The target is the putative Se/S carrier protein-like domain-containing protein from Bacillota: MIEETYFVMTFDSTHYAIKAEKVLKEEKIDIRTIPTPREITASCGLAIKFSEDLLEDVKRTVEEKKLNRSGIYKIMRNKNGRTAERINVETL

The starting design is an 87-residue minibinder: DEELEILAKIVRVYYESGDLEEGADYVVMRSESVAAEAGDSSPAGIARQVRLAIRRLRRVRRRERHRNRGLARFIRRVIRRLERRLQ

In silico complex, binder last:
């Protein structure tokens, strides 16, 4: 059974991660910068964690503020550990 | 100092997650990137950028020790890990 579900936004550079954190906090979206989960093949070691109910707010902010990110992943923790599934933000 | 603020963010994130060795590893990886940008990815060029990162981290530690003693101690531990890698 799944014990925890959350989303993580990843970046191609540390600069992009820092800018995205600043912008999202200014928009009052409840996010947290974390080390990029090991399950994700990462170009940058900083990622932004947020809960599923904020996904649409995050996506809107990314588009409106033109934030550069490499992907958004759904993280699910279950009996086998954590898995990461990349989501397609264009068709959601 | 743009790189100082980048390093400050890195150590704060890894302090909050409790990941000392991974934080030190990321500082090294960041130093490798800076060395490449400066045109010297040799072992000596990377070592120079790690030493510059240590200087910056000492400045960050000095700034934080009156505001967040836990973070300041974490930064000192990161610095010690980096110094061992230069040996």
């Amino acid at each position: 059974m799944i014990e925890e579900t959350y989303f993580v936004m990843t970046f191609d550079s540390t600069h992009y991660a820092i800018k995205a954190e600043k912008v999202l906090k200014e928009e009052k979206i409840d996010i947290r910068t974390i080390p990029t989960p090991r399950e994700i093949t990462a170009s940058c070691g900083l990622a932004i964690k947020f809960s599923e109910d904020l996904l649409e707010d995050v996506k809107r902010t990314v588009e409106e503020k033109k934030l550069n990110r490499s992907g958004i992943y759904k993280i699910m923790r279950n009996k086998n550990g954590r898995t990461a599934e990349r989501i397609n933000v264009e068709t959601l | 100092d743009e790189e100082l603020e980048i390093l400050a963010k890195i150590v704060r994130v890894y302090y909050e997650s409790g990941d000392l060795e991974e934080g030190a590893d990321y500082v090294v990886m960041r130093s490798e990137s800076v060395a490449a940008e400066a045109g010297d990815s040799s072992p000596a060029g990377i070592a120079r950028q790690v030493r510059l990162a240590i200087r910056r981290l000492r400045r960050v530690r000095r700034r934080e020790r009156h505001r967040n003693r836990g973070l300041a101690r974490f930064i000192r531990r990161v610095i010690r890990r980096l110094e061992r890698r230069l040996q």

Nothing here is measured experimentally; all structures and binding effects are computational predictions.

## Variant 1: V13I

With V13I, the binder ends up with far worse predicted binding. In the parent sequence, V13 on helix 1 nestles against target T33, I34, P35 and L46, whereas the variant cannot be placed reliably on the target. Isoleucine adds only a methylene group, which suggests a closely fitted site.

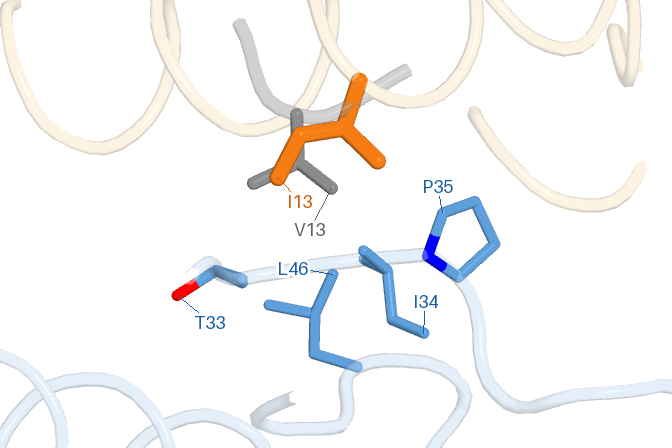
V13I beside target T33, I34, P35 and L46, with the old side chain gray, the new one orange and target residues blue. The close-ups each come from a single predicted structure, whose polar contacts are dashed; the discussion ignores those that don't recur across predictions.

## Variant 2: V13A and E22S

The computed verdict on V13A with E22S is strongly detrimental. No dependable binding arrangement emerges. Alanine trims the hydrophobic side chain at position 13, and serine cannot keep the salt bridge from E22, on helix 2, to target R38. Either loss could be responsible.

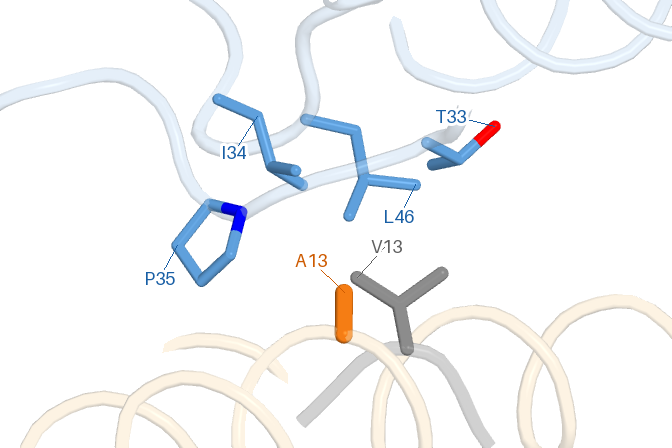
V13A with target T33, I34, P35 and L46.

## Variant 3: V13I and Y26H

Following V13I and Y26H, predicted affinity falls far below that of the parent sequence. Y26, on helix 2, originally hydrogen-bonds to target T14 and the G45 backbone while resting against G45 and L46. The variant's placement is uncertain, but V13I does that alone, so we learn little about histidine.

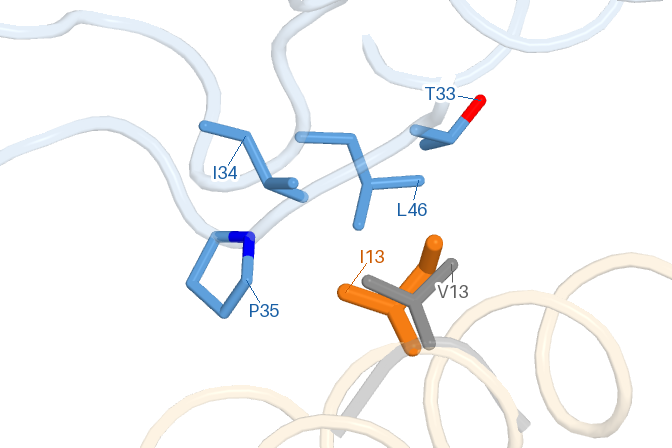
V13I, overlaid on the parent's pose, with target T33, I34, P35 and L46.

## Variant 4: Y14W and E22D

The outcome of Y14W with E22D is a large loss of predicted binding. The parent's Y14, on helix 1, lies against target P35 and hydrogen-bonds to the G45 backbone; the variant yields no trustworthy complex. Tryptophan is bulkier and lacks the hydroxyl, while aspartate has less reach toward target R38, so both mutations are plausible causes.

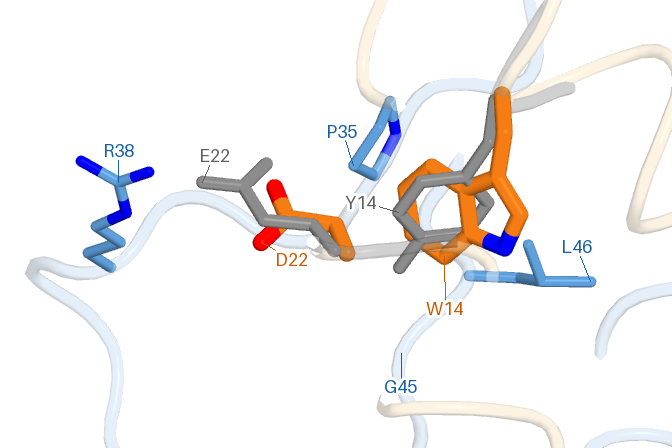
Y14W and E22D, overlaid on the parent's pose, with target P35, R38, G45 and L46.

## Variant 5: S17H and R30E

If S17H and R30E are introduced, the target is predicted to find the binder a tighter partner. On helix 1, S17 meets only target P35, while the larger histidine ring also reaches I34. On helix 2, R30 has no stable contact, and E30 grazes target T14. Binder I6 also gains contact with that threonine. Broader packing may explain the gain, though neither mutation is isolated. Both enter the parent sequence.

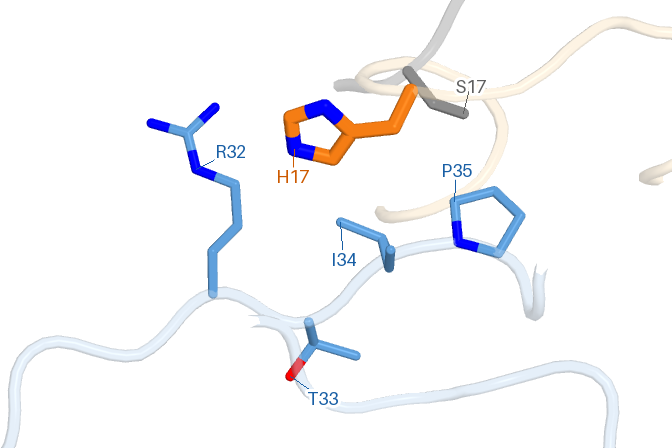
S17H with target R32, T33, I34 and P35.

## Variant 6: I6L

As for I6L, the binder ends up binding far worse in the prediction. I6, on helix 1, sits against target T14, and with leucine the binding mode becomes uncertain. The two side chains are the same size but branch differently, so shape may matter here, at least in this parent sequence.

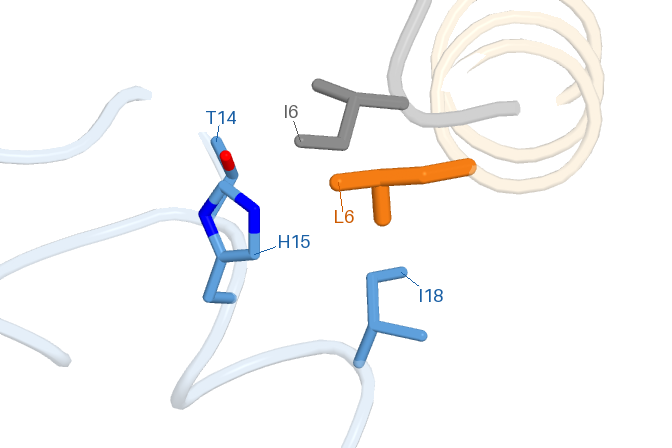
I6L with target T14, H15 and I18.

## Variant 7: Y14R and D19E

For Y14R with D19E, the predicted verdict is severely detrimental. The binder has no convincing position on the target. Its loop residue D19 has no lasting contact to lose, so suspicion falls on Y14R, which puts a flexible, charged chain where a ring meets target P35 and a hydroxyl can reach G45. D19E may still contribute.

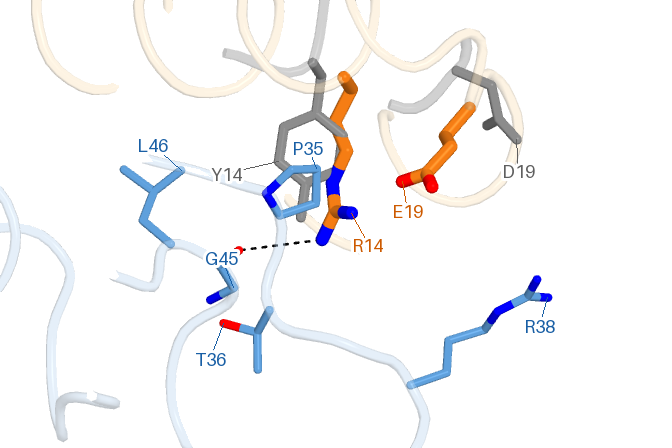
Y14R and D19E with target P35, T36, R38, G45 and L46.

## Variant 8: E2D

Following E2D, predicted affinity is roughly maintained. E2, at the start of helix 1, hydrogen-bonds to target H15, while the shorter aspartate makes no persistent contact. That bond appears to be worth little, as is common where water competes for polar groups. The parent sequence keeps E2.

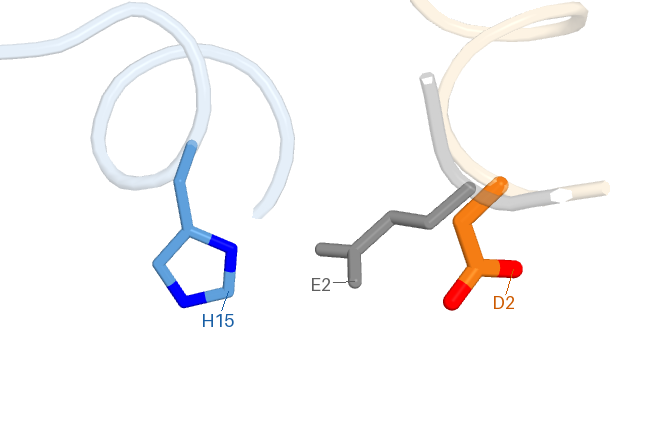
E2D with target H15.

## Variant 9: H17Q and Y26N

H17Q with Y26N results in a large loss of modelled binding. Q17 keeps the contact with target P35 but not I34. N26 retains the hydrogen bond to the target's G45 backbone, but loses the bond to T14 and the packing against G45 and L46. Both positions cover less of the target, and their effects cannot be separated.

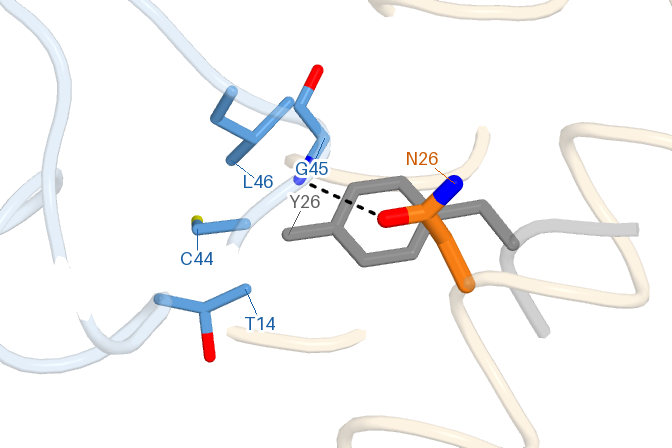
Y26N with target T14, C44, G45 and L46.

## Variant 10: G23A and Y26A

If G23A and Y26A are built in, the target is expected to find a much looser partner. No reliable complex is predicted. A26 lacks the ring and hydroxyl that engage target T14, G45 and L46. G23 has no regular target contact, but an added methyl group within helix 2 could disturb the binder's own packing.

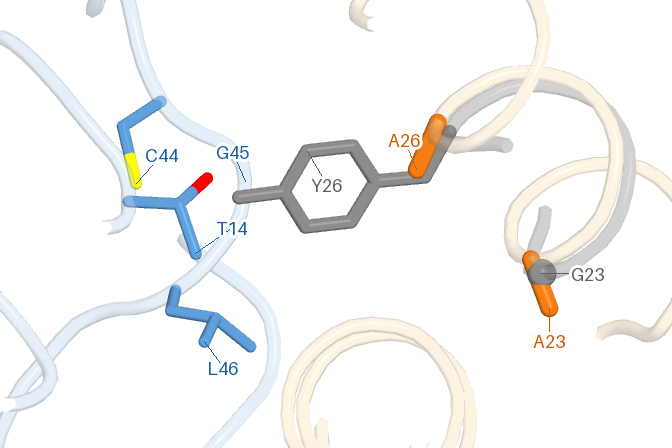
Y26A and G23A, overlaid on the parent's pose, with target T14, C44, G45 and L46.

## Variant 11: E22K

With E22K, the binder ends up with worse predicted binding. In this parent, E22 only brushes target R38, and lysine loses even that, possibly through charge repulsion. The effects spread along helix 2: binder M29 gains contact with target S43, while binder Y26 loses its hydrogen bond to target T14 and its packing against L46.

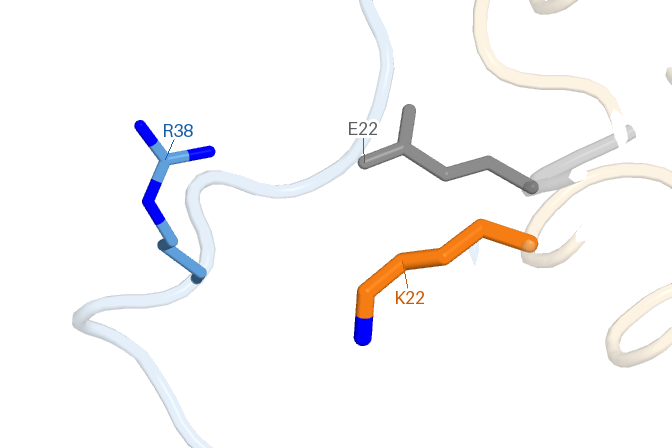
E22K with target R38.

## Variant 12: E30F

The computed verdict on E30F is detrimental. E30 skims target T14, and phenylalanine makes only glancing contact with target T14 and H15. These contacts explain little, though a hydrophobic ring left mostly unburied may be a poor trade for glutamate.

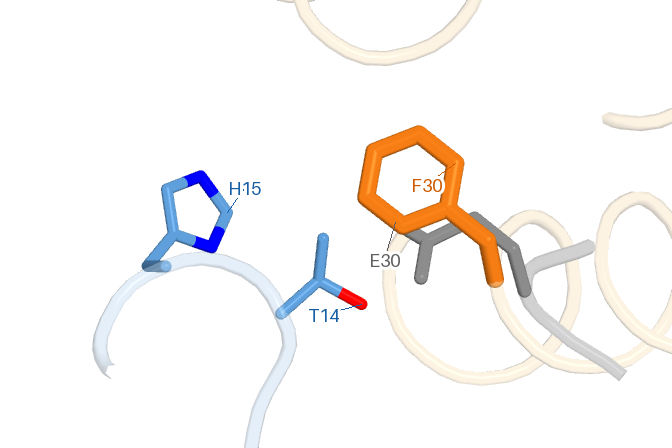
E30F with target T14 and H15.

## Variant 13: Y26A

Following Y26A alone, predicted affinity increases over the parent sequence. Alanine gives up all of tyrosine's target contacts, but binder I10 now meets target L46, and binder M29 settles against target S43 and C44. Removing the large ring may let these neighbours approach more closely.

Y26A is carried forward. Variant 10 differs from this one only by G23A, which implicates that mutation in the earlier loss and shows why paired mutations need separating.

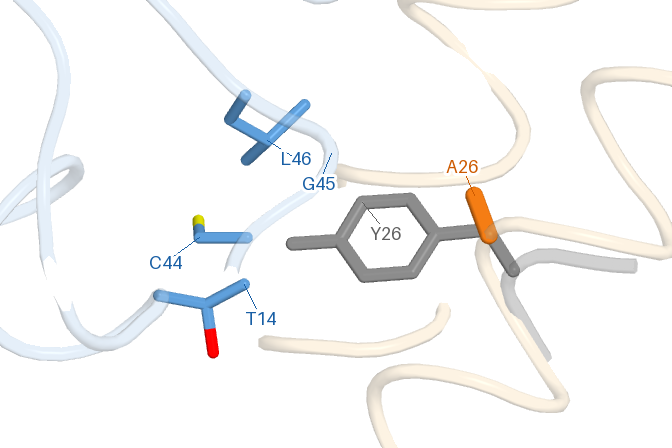
Y26A with target T14, C44, G45 and L46.

## Variant 14: Y14F and G18Y

The outcome of Y14F with G18Y is a loss of predicted binding. F14 stays against target P35 but loses both the packing and the backbone hydrogen bond at G45. In the binder's loop, Y18 just skims target P35, as glycine does.

The binder also shifts. Its N68 reaches target R38 and its L71 reaches target P35 and G45, while its I6, I10 and M29 part from target T14, L46 and S43, respectively. The Y14 hydroxyl may help hold the orientation, although G18Y could also drive the shift.

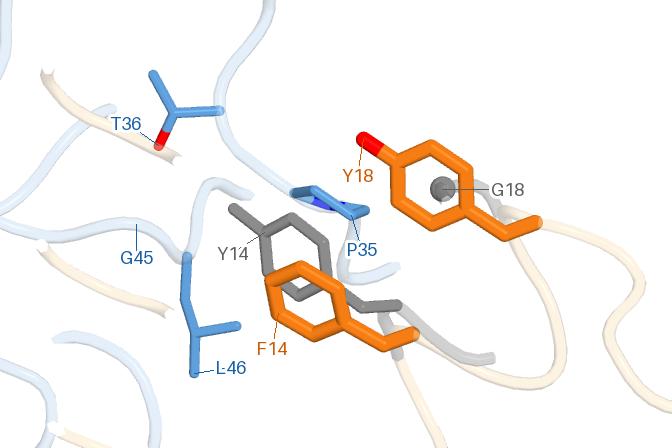
Y14F and G18Y with target P35, T36, G45 and L46.

## Variant 15: K9R and M29R

If K9R and M29R are introduced, the binder is predicted to become a far looser partner. In the parent, K9 on helix 1 lies along target I18 and forms a salt bridge with E21, while M29 covers target S43 and C44. The variant has no well-defined placement. Arginine keeps the charge but alters the shape at position 9, and adds charge at position 29; either could spoil the fit.

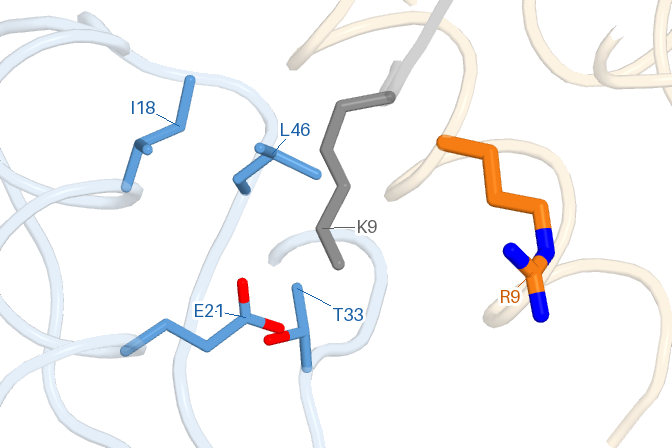
K9R with target I18, E21, T33 and L46.

## Variant 16: I6L and D19M

As for I6L with D19M, the binder ends up with better predicted binding. L6 contacts target T14 and I18, just as I6 does in this parent. M19 reaches target P35, which aspartate does not, and binder H17 renews its contact with target I34.

Both mutations are kept. Given variant 6, the hydrophobic contact from methionine may outweigh a cost of leucine, or Y26A may have made leucine acceptable.

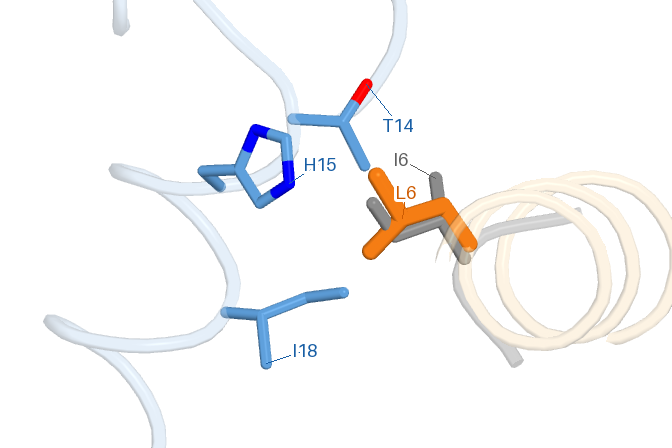
I6L with target T14, H15 and I18.

## Variant 17: E2H

For E2H, the predicted verdict is inconsequential. The hydrogen bond to target H15 gives way to a faint contact, again suggesting that this bond is dispensable. The parent sequence stays as it is.

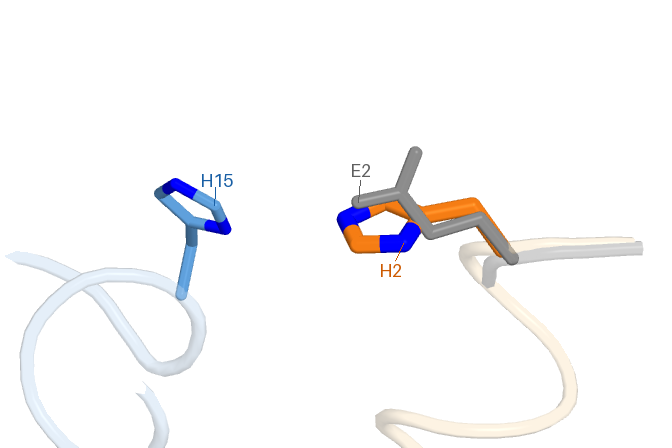
E2H with target H15.

## The overall best design

Variant 16 carries I6L, S17H, D19M, Y26A and R30E, and is predicted to bind far better than the start: DEELELLAKIVRVYYEHGMLEEGADAVVMESESVAAEAGDSSPAGIARQVRLAIRRLRRVRRRERHRNRGLARFIRRVIRRLERRLQ

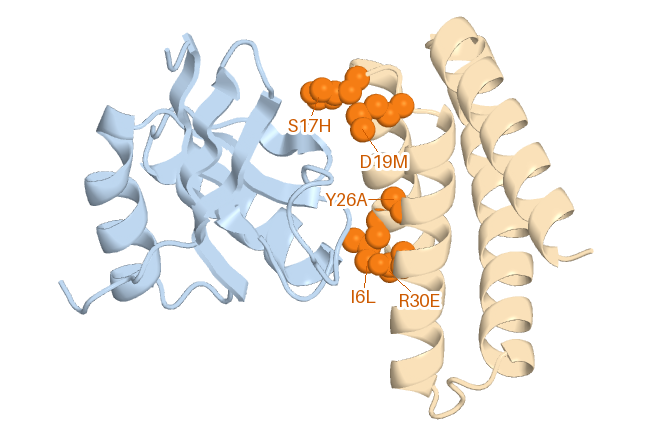
The final complex, with the target pale blue, the binder pale orange and side chains that differ from the start as orange spheres.

## What this target wants from a binder

The predictions favor a closely fitted helix 1. Valine at position 13 suits target T33, I34, P35 and L46, and tyrosine at 14 offers a ring for target P35 and a hydrogen bond to G45. Aliphatic residues at 6 and 10 cover target T14, I18 and L46, while lysine at 9 pairs with target E21. Histidine at 17 and methionine in the loop at 19 extend the packing around target P35, though each arrives with another mutation.

On helix 2, the predictions favor glycine at 23, a small alanine at 26, methionine at 29 against target S43 and C44, and glutamate at 30, which hydrogen-bonds to target T14 in the final design.

Binder position 2 tolerates change, whereas leucine at 6 depends on its context. The predictions argue against isoleucine at 13, lysine at 22, alanine at 23 and phenylalanine at 30 and, on the weaker evidence of paired mutations, against replacing the binder's K9, Y14 or M29.